# Reading a minibinder's interface with holo-[acyl-carrier-protein] synthase

The target, holo-[acyl-carrier-protein] synthase from Leptospira biflexa serovar Patoc: MLSVGNDIVENERIRELLQKHGDRFLKRVFTDDEVEYCHKHKDPVPFLAGRFACKEAVIKALNLEPGQVADMREIELAGTNFGKKTLVIHGKTEKFFREKGFTGSSVSISHADHYSTAVVVFFKEPK

The starting minibinder, 72 residues long: MSLREQAKKIMKAAYEQMKRHGEKDITKEDLLQLLLVFADDSPVKHAFTGTAEEFKKLTEKILAEGGFKEIQ

Structure prediction before any mutation:
Amino acid sequence: MLSVGNDIVENERIRELLQKHGDRFLKRVFTDDEVEYCHKHKDPVPFLAGRFACKEAVIKALNLEPGQVADMREIELAGTNFGKKTLVIHGKTEKFFREKGFTGSSVSISHADHYSTAVVVFFKEPK
Amino acid sequence: MSLREQAKKIMKAAYEQMKRHGEKDITKEDLLQLLLVFADDSPVKHAFTGTAEEFKKLTEKILAEGGFKEIQ
Repeated sequence: MLSVGNDIVENERIRELLQKHGDRFLKRVFTDDEVEYCHKHKDPVPFLAGRFACKEAVIKALNLEPGQVADMREIELAGTNFGKKTLVIHGKTEKFFREKGFTGSSVSISHADHYSTAVVVFFKEPK
Repeated sequence: MSLREQAKKIMKAAYEQMKRHGEKDITKEDLLQLLLVFADDSPVKHAFTGTAEEFKKLTEKILAEGGFKEIQ
């Protein structure tokens, strides 16, 4: 059993949200660790956009029912620029993941000058 | 589930998320601003079967009718 989610995010959309809403936008979407990591770069926006795309891709792959709301802070990309990125899902969102029958995930993120994209695959190993 | 019922669930979840994130003294305006900003994004978009514009109007209507007390 597989589920796939993907998303493409305009880097400038993230820049506009950050400019308009600042810390409120960041705290609503990203963990403190994610914000700290992204701001180590000269321009944090592509890195924030990549994580935003990842969170969006996860929510798509969960295939939630109307009225079920995922918390974007519960969807976290862990790892370094040079290491393998690992998707970590917490809290109520992790409950949704388990209730859908998934046992594992894989993620890939890419950046271009104007866009960031993520692909997420959820899977359940056969018994 | 009606669009109104979906909107109320989304509003309640957003309020609970704001509380879990450490926000204090959350006003109805704080909640409204958040929901209007993210009406086109996955947390709302995938939870609501109507359009983003329908969600925005319905959220404003619910809060105007005193629905913030019910959300809390």

The target site is mostly helical. It includes basic residues (Arg13, Arg24, Arg28), nonpolar residues (Leu17, Phe25, Phe52, Ile59) and a loop stretch from Pro66 to Asp71. The binder's first helix lies along that loop, its second runs past target Arg24, and its third sits near target Ile59.

Every structure here, and every gain, loss or tie in binding, is a computational estimate rather than a measurement. Each trial makes one or more replacements in the best design so far and is compared with it.

## The second helix and the target's arginines

Trial 1. If we change Leu34 to Glu in the binder's second helix, does predicted binding go down?

Result: No, it rises sharply. Leu34 only rests against target Arg28, whereas Glu34 lies against both Arg24 and Arg28 and forms a salt bridge with Arg24. An acid probably suits this positive patch better than a hydrocarbon, although neighboring contacts also shift. Glu34 is carried forward.

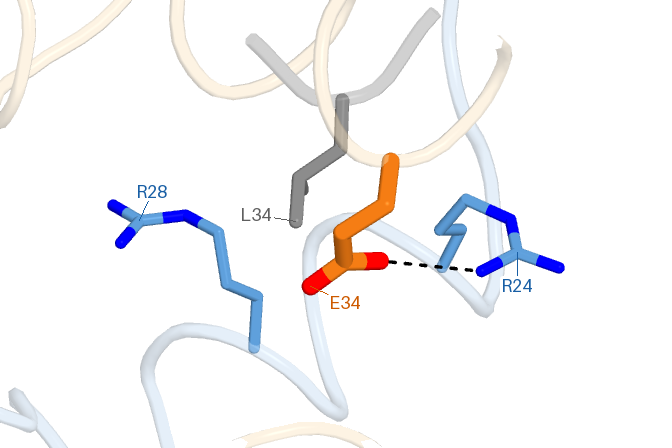
Leu34 to Glu, with the old side chain in gray, the new one in orange, and target Arg24 and Arg28 in blue. Each close-up shows one of several predicted models, with close polar atoms joined by dashes; the text goes by what most predictions agree on, which may be fewer bonds.

Trial 2. Could Glu34 to Asp boost the binder's affinity?

Result: No, binding is predicted to weaken. Asp34 pairs with target Arg28 but loses Arg24. With the same charge and one carbon fewer, it seems too short to engage both. Glu34 stays.

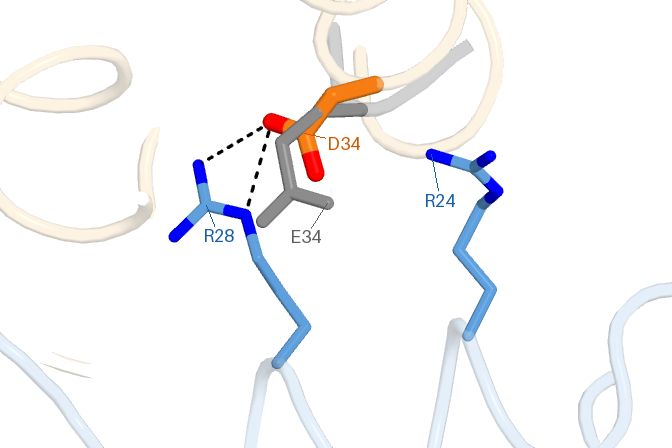
Glu34 to Asp beside target Arg24 and Arg28.

Trial 3. Does Phe38 to Tyr, one helical turn along, leave binding increased, decreased or unchanged?

Result: Essentially unchanged in the prediction. Either ring contacts target Arg28 and Val69, and the added hydroxyl finds no new partner. Phe38 stays.

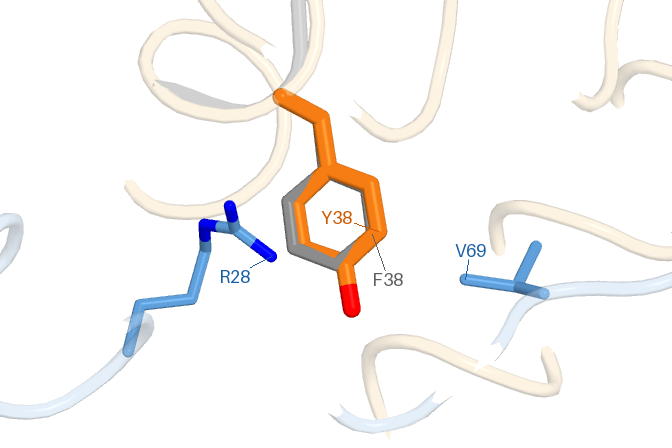
Phe38 to Tyr beside target Arg28 and Val69.

Trial 4. If we change Asp30 to Trp, earlier in the same helix, does computed binding go down?

Result: Yes, it drops. Asp30 forms a salt bridge with target Arg24, which the bulky, neutral Trp only grazes. Binder Glu23 also loses its bridge to that arginine, so lost charge pairing is the likely cost. Asp30 stays.

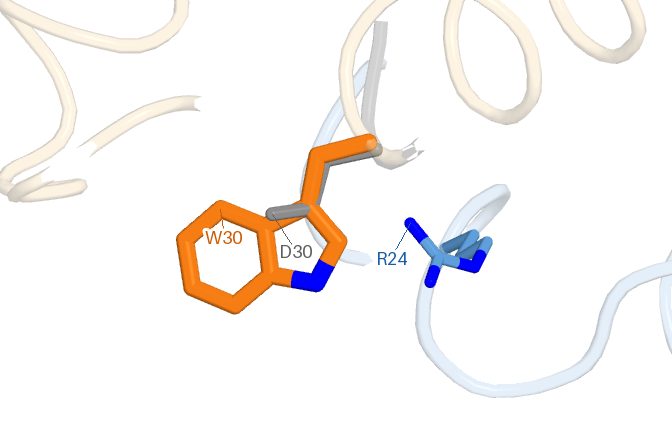
Asp30 to Trp beside target Arg24.

## Around target Asp71 and Met72

Trial 5. Could Arg20 to Pro, in the binder's first helix, strengthen binding?

Result: No, predicted binding falls steeply. Arg20 bridges to target Asp71 and Glu74, while Pro makes no lasting contact, and binder His21 loses its hold on Asp71 too. Lacking a backbone amide hydrogen, proline may also disturb the helix. Arg20 stays.

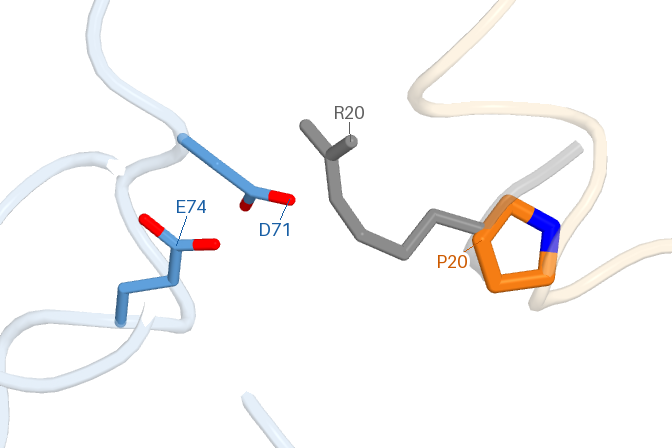
Arg20 to Pro beside target Asp71 and Glu74.

Trial 6. How would you classify binding after Pro43 to Glu in the third helix: increased, decreased or unchanged?

Result: Increased, by the computed estimate. Pro43 simply leans on target Arg28. Glu43 forms a salt bridge with it and touches target Met72. The new charge pair plausibly outweighs losses elsewhere, including the hydrogen bond from binder Ser42 to target Glu56. Glu43 is carried forward.

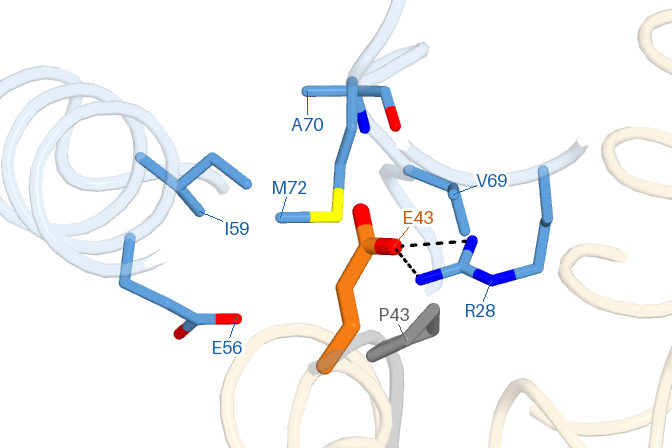
Pro43 to Glu among target residues including Arg28, Glu56 and Met72.

Trial 7. If we change binder His21 to Asn in the first helix, does predicted binding go down?

Result: Yes, it drops. The histidine hydrogen-bonds to target Asp71 and rests against both Asp71 and Arg73. The smaller Asn hydrogen-bonds to Arg73 but lets go of Asp71, apparently a poor exchange. His21 stays.

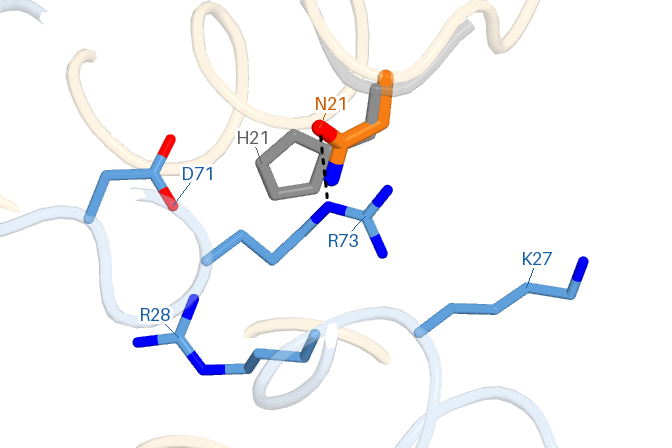
His21 to Asn beside target Lys27, Arg28, Asp71 and Arg73.

## The nonpolar patch and the target's loop

Trial 8. Could Asp41 to Asn, in the second helix, boost affinity?

Result: Yes, the predicted gain is large. Both side chains nestle against target Leu17, Phe25 and Phe52. Asn gives up a salt bridge to target Arg28, but that arginine gains a bridge to binder Glu34 and a hydrogen bond to binder Gln17. A neutral amide is probably easier to bury among nonpolar groups than a charge. Asn41 is carried forward.

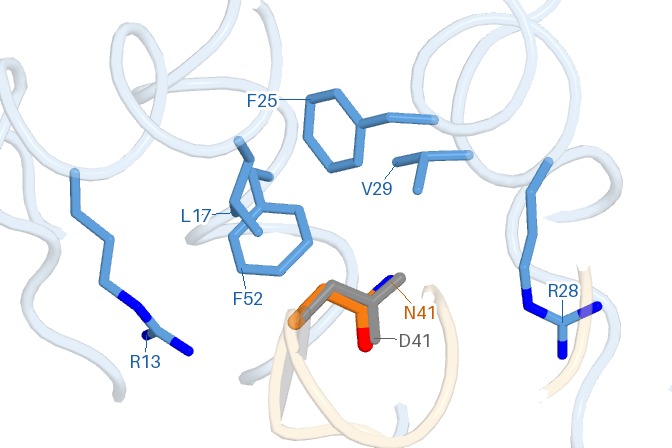
Asp41 to Asn among target residues including Leu17, Phe25, Arg28 and Phe52.

Trial 9. Is binding increased, decreased or unchanged by Lys9 to Asn in the first helix?

Result: About unchanged, as modelled. Both residues sit against target Gly67, suggesting that this contact needs neither lysine's length nor its charge. Lys9 stays.

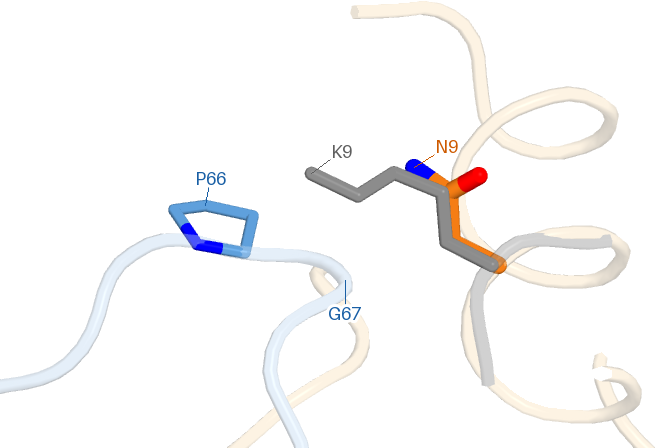
Lys9 to Asn beside target Pro66 and Gly67.

Trial 10. If we combine Ile10 to Tyr, His46 to Asp and Ala47 to Leu, does predicted binding go down?

Result: Yes, it drops sharply. Beforehand, Ile10 in the first helix touches target Gly67 and Val69. In the third helix, His46 hydrogen-bonds to target Glu56, and Ala47 shares a backbone hydrogen bond with target Gly67. The variant cannot be placed reliably on the target, so its contacts are unknown. Crowding by the larger residues, or repulsion between Asp46 and target Glu56, is possible, but no single replacement can be blamed. None is kept.

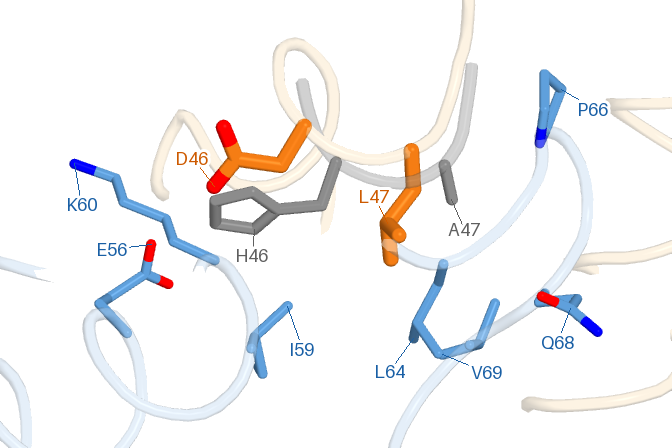
Ala47 to Leu and His46 to Asp, with the variant overlaid on the earlier design's pose, near target Glu56, Ile59, Lys60 and Pro66.

## Target Arg28 and its surroundings

Trial 11. Could Glu43 to His tighten binding?

Result: No, binding is predicted to be much weaker. His43 lies against target Ile59 and Met72, but the salt bridge to Arg28 is gone. As with proline here, packing alone seems a poor substitute for that charge pair. Glu43 stays.

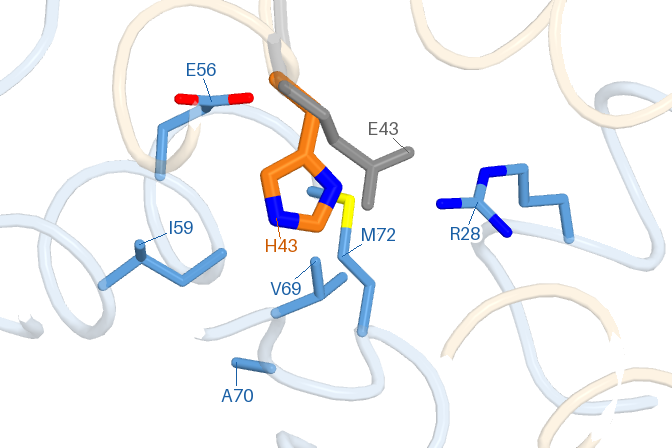
Glu43 to His among target residues including Arg28, Ile59 and Met72.

Trial 12. Taken together, do Glu34 to Leu, Leu36 to Ile and Glu43 to Asp increase binding, decrease it or leave it unchanged?

Result: Predicted binding is greatly decreased. Leu34 cannot form the salt bridges to target Arg24 and Arg28. Asp43 loses its own bridge to Arg28 and sits near the like charge of target Glu56. Position 36, in the second helix, loses only a faint touch on target His21. The lost glutamates are the likelier cause, though this trial cannot separate the three effects. None of the replacements is kept.

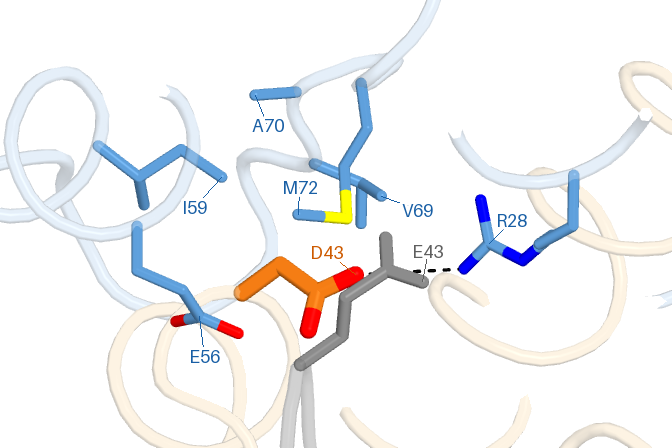
Glu43 to Asp among target residues including Arg28, Glu56 and Met72.

Trial 13. If we introduce Gln17 to Asn, His21 to Asn and Asn41 to Asp, does computed binding go down?

Result: Yes, by a wide margin. Shortening Gln17 in the first helix removes hydrogen bonds to target Arg28 and the backbone of Ala70. Asn21 again loses target Asp71, and Asp41 returns a charge beside target Phe52. Trials 7 and 8 suggest that those last two replacements both hurt, while Asn17 is never tested alone. All three are dropped.

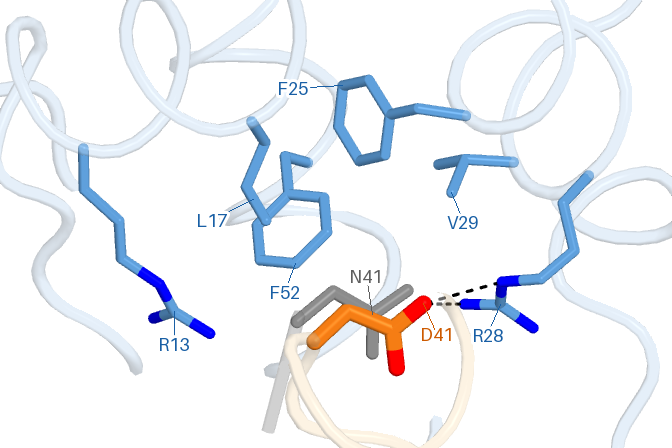
Asn41 to Asp among target residues including Leu17, Phe25, Arg28 and Phe52.

Trial 14. Could Ala14 to Val, Gln33 to Glu and Ser42 to Gly together boost affinity?

Result: Yes, binding is expected to improve. In the first helix, Val14 settles against target Arg28, which alanine hardly reaches. In the second, Glu33 turns a glancing contact with target Arg24 into packing and a salt bridge. Gly42, in a loop, gives up serine's hydrogen bond to target Arg13. The credit belongs to the set, and all three are carried forward.

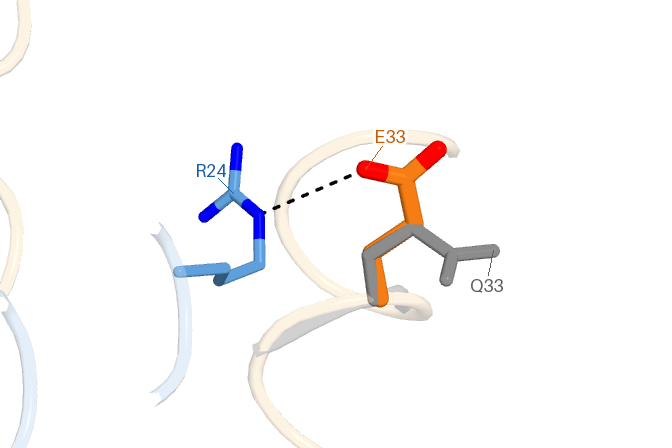
Gln33 to Glu beside target Arg24.

## Along the binder's first two helices

Trial 15. How would you classify binding after Glu34 to Trp: increased, decreased or unchanged?

Result: Decreased, in the prediction. Trp34 lies against target Lys27 and Arg28 but forfeits both salt bridges, and binder Glu23 and Asp30 lose theirs to target Arg24. Extra bulk apparently cannot replace a well-placed acid. Glu34 stays.

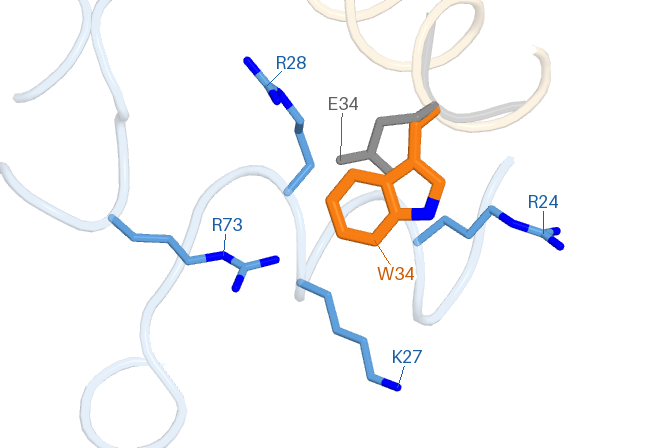
Glu34 to Trp beside target Arg24, Lys27, Arg28 and Arg73.

Trial 16. If we change Glu33 to Met, does predicted binding go down?

Result: No, it holds roughly steady. Met33 still rests on target Arg24, without a salt bridge. The charge here seems dispensable, a reason not to credit that bridge with the gain in trial 14. Glu33 stays.

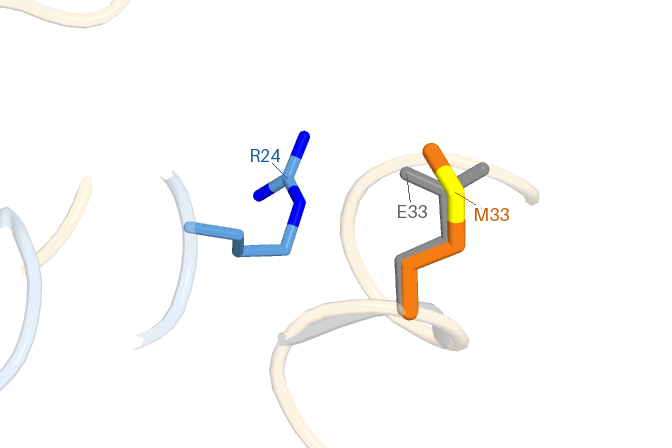
Glu33 to Met beside target Arg24.

Trial 17. Could Lys9 to Met strengthen binding?

Result: No, modelled binding stays about level. Met touches target Gly67 just as Lys and Asn do, again suggesting a tolerant position. Lys9 stays.

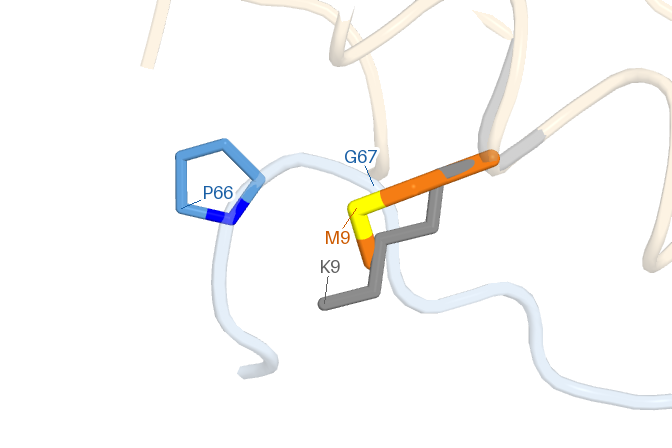
Lys9 to Met beside target Pro66 and Gly67.

Trial 18. Is binding increased, decreased or unchanged by Met18 to Trp in the first helix?

Result: Decreased, by the computed estimate. Both residues only brush target Arg24, so their own contacts do not explain the drop. Binder Glu23 and Glu33 lose their bridges to that arginine, and binder His21 loses packing against target Asp71, so the large ring may unsettle its surroundings. Met18 stays.

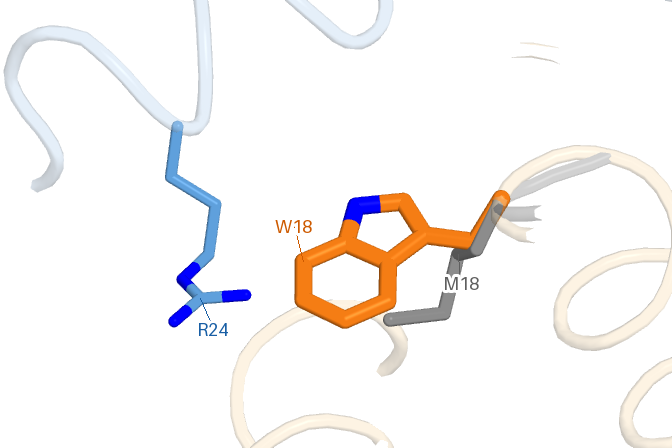
Met18 to Trp beside target Arg24.

## The interface as a whole

The best design overall comes from trial 14: MSLREQAKKIMKAVYEQMKRHGEKDITKEDLLEELLVFADNGEVKHAFTGTAEEFKKLTEKILAEGGFKEIQ

It carries Ala14 to Val, Gln33 to Glu, Leu34 to Glu, Asp41 to Asn, Ser42 to Gly and Pro43 to Glu. It is predicted to bind far better than the starting design, and its interface is modelled with confidence.

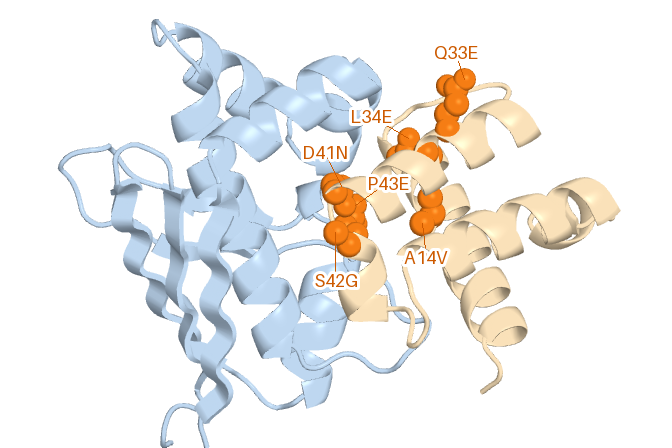
The whole final complex, with the target in pale blue, the binder in pale orange, and side chains that differ from the start as orange spheres.

The predictions favor a binder that meets target Arg24 and Arg28 with well-placed acids: Asp at position 30 and the longer Glu at 34 and 43. At binder position 41, against target Leu17, Phe25 and Phe52, they favor neutral Asn over Asp. They also favor keeping binder Arg20 opposite target Asp71 and Glu74, and binder His21 against target Asp71 and Arg73.

Binder positions 9, 33 and 38 tolerate the single replacements tried, while Val14 and Gly42 are supported only as part of a set. The predictions argue against shortening or neutralizing the glutamates at 34 and 43, placing proline at 20, putting tryptophan at 18, 30 or 34, and combining Tyr10, Asp46 and Leu47.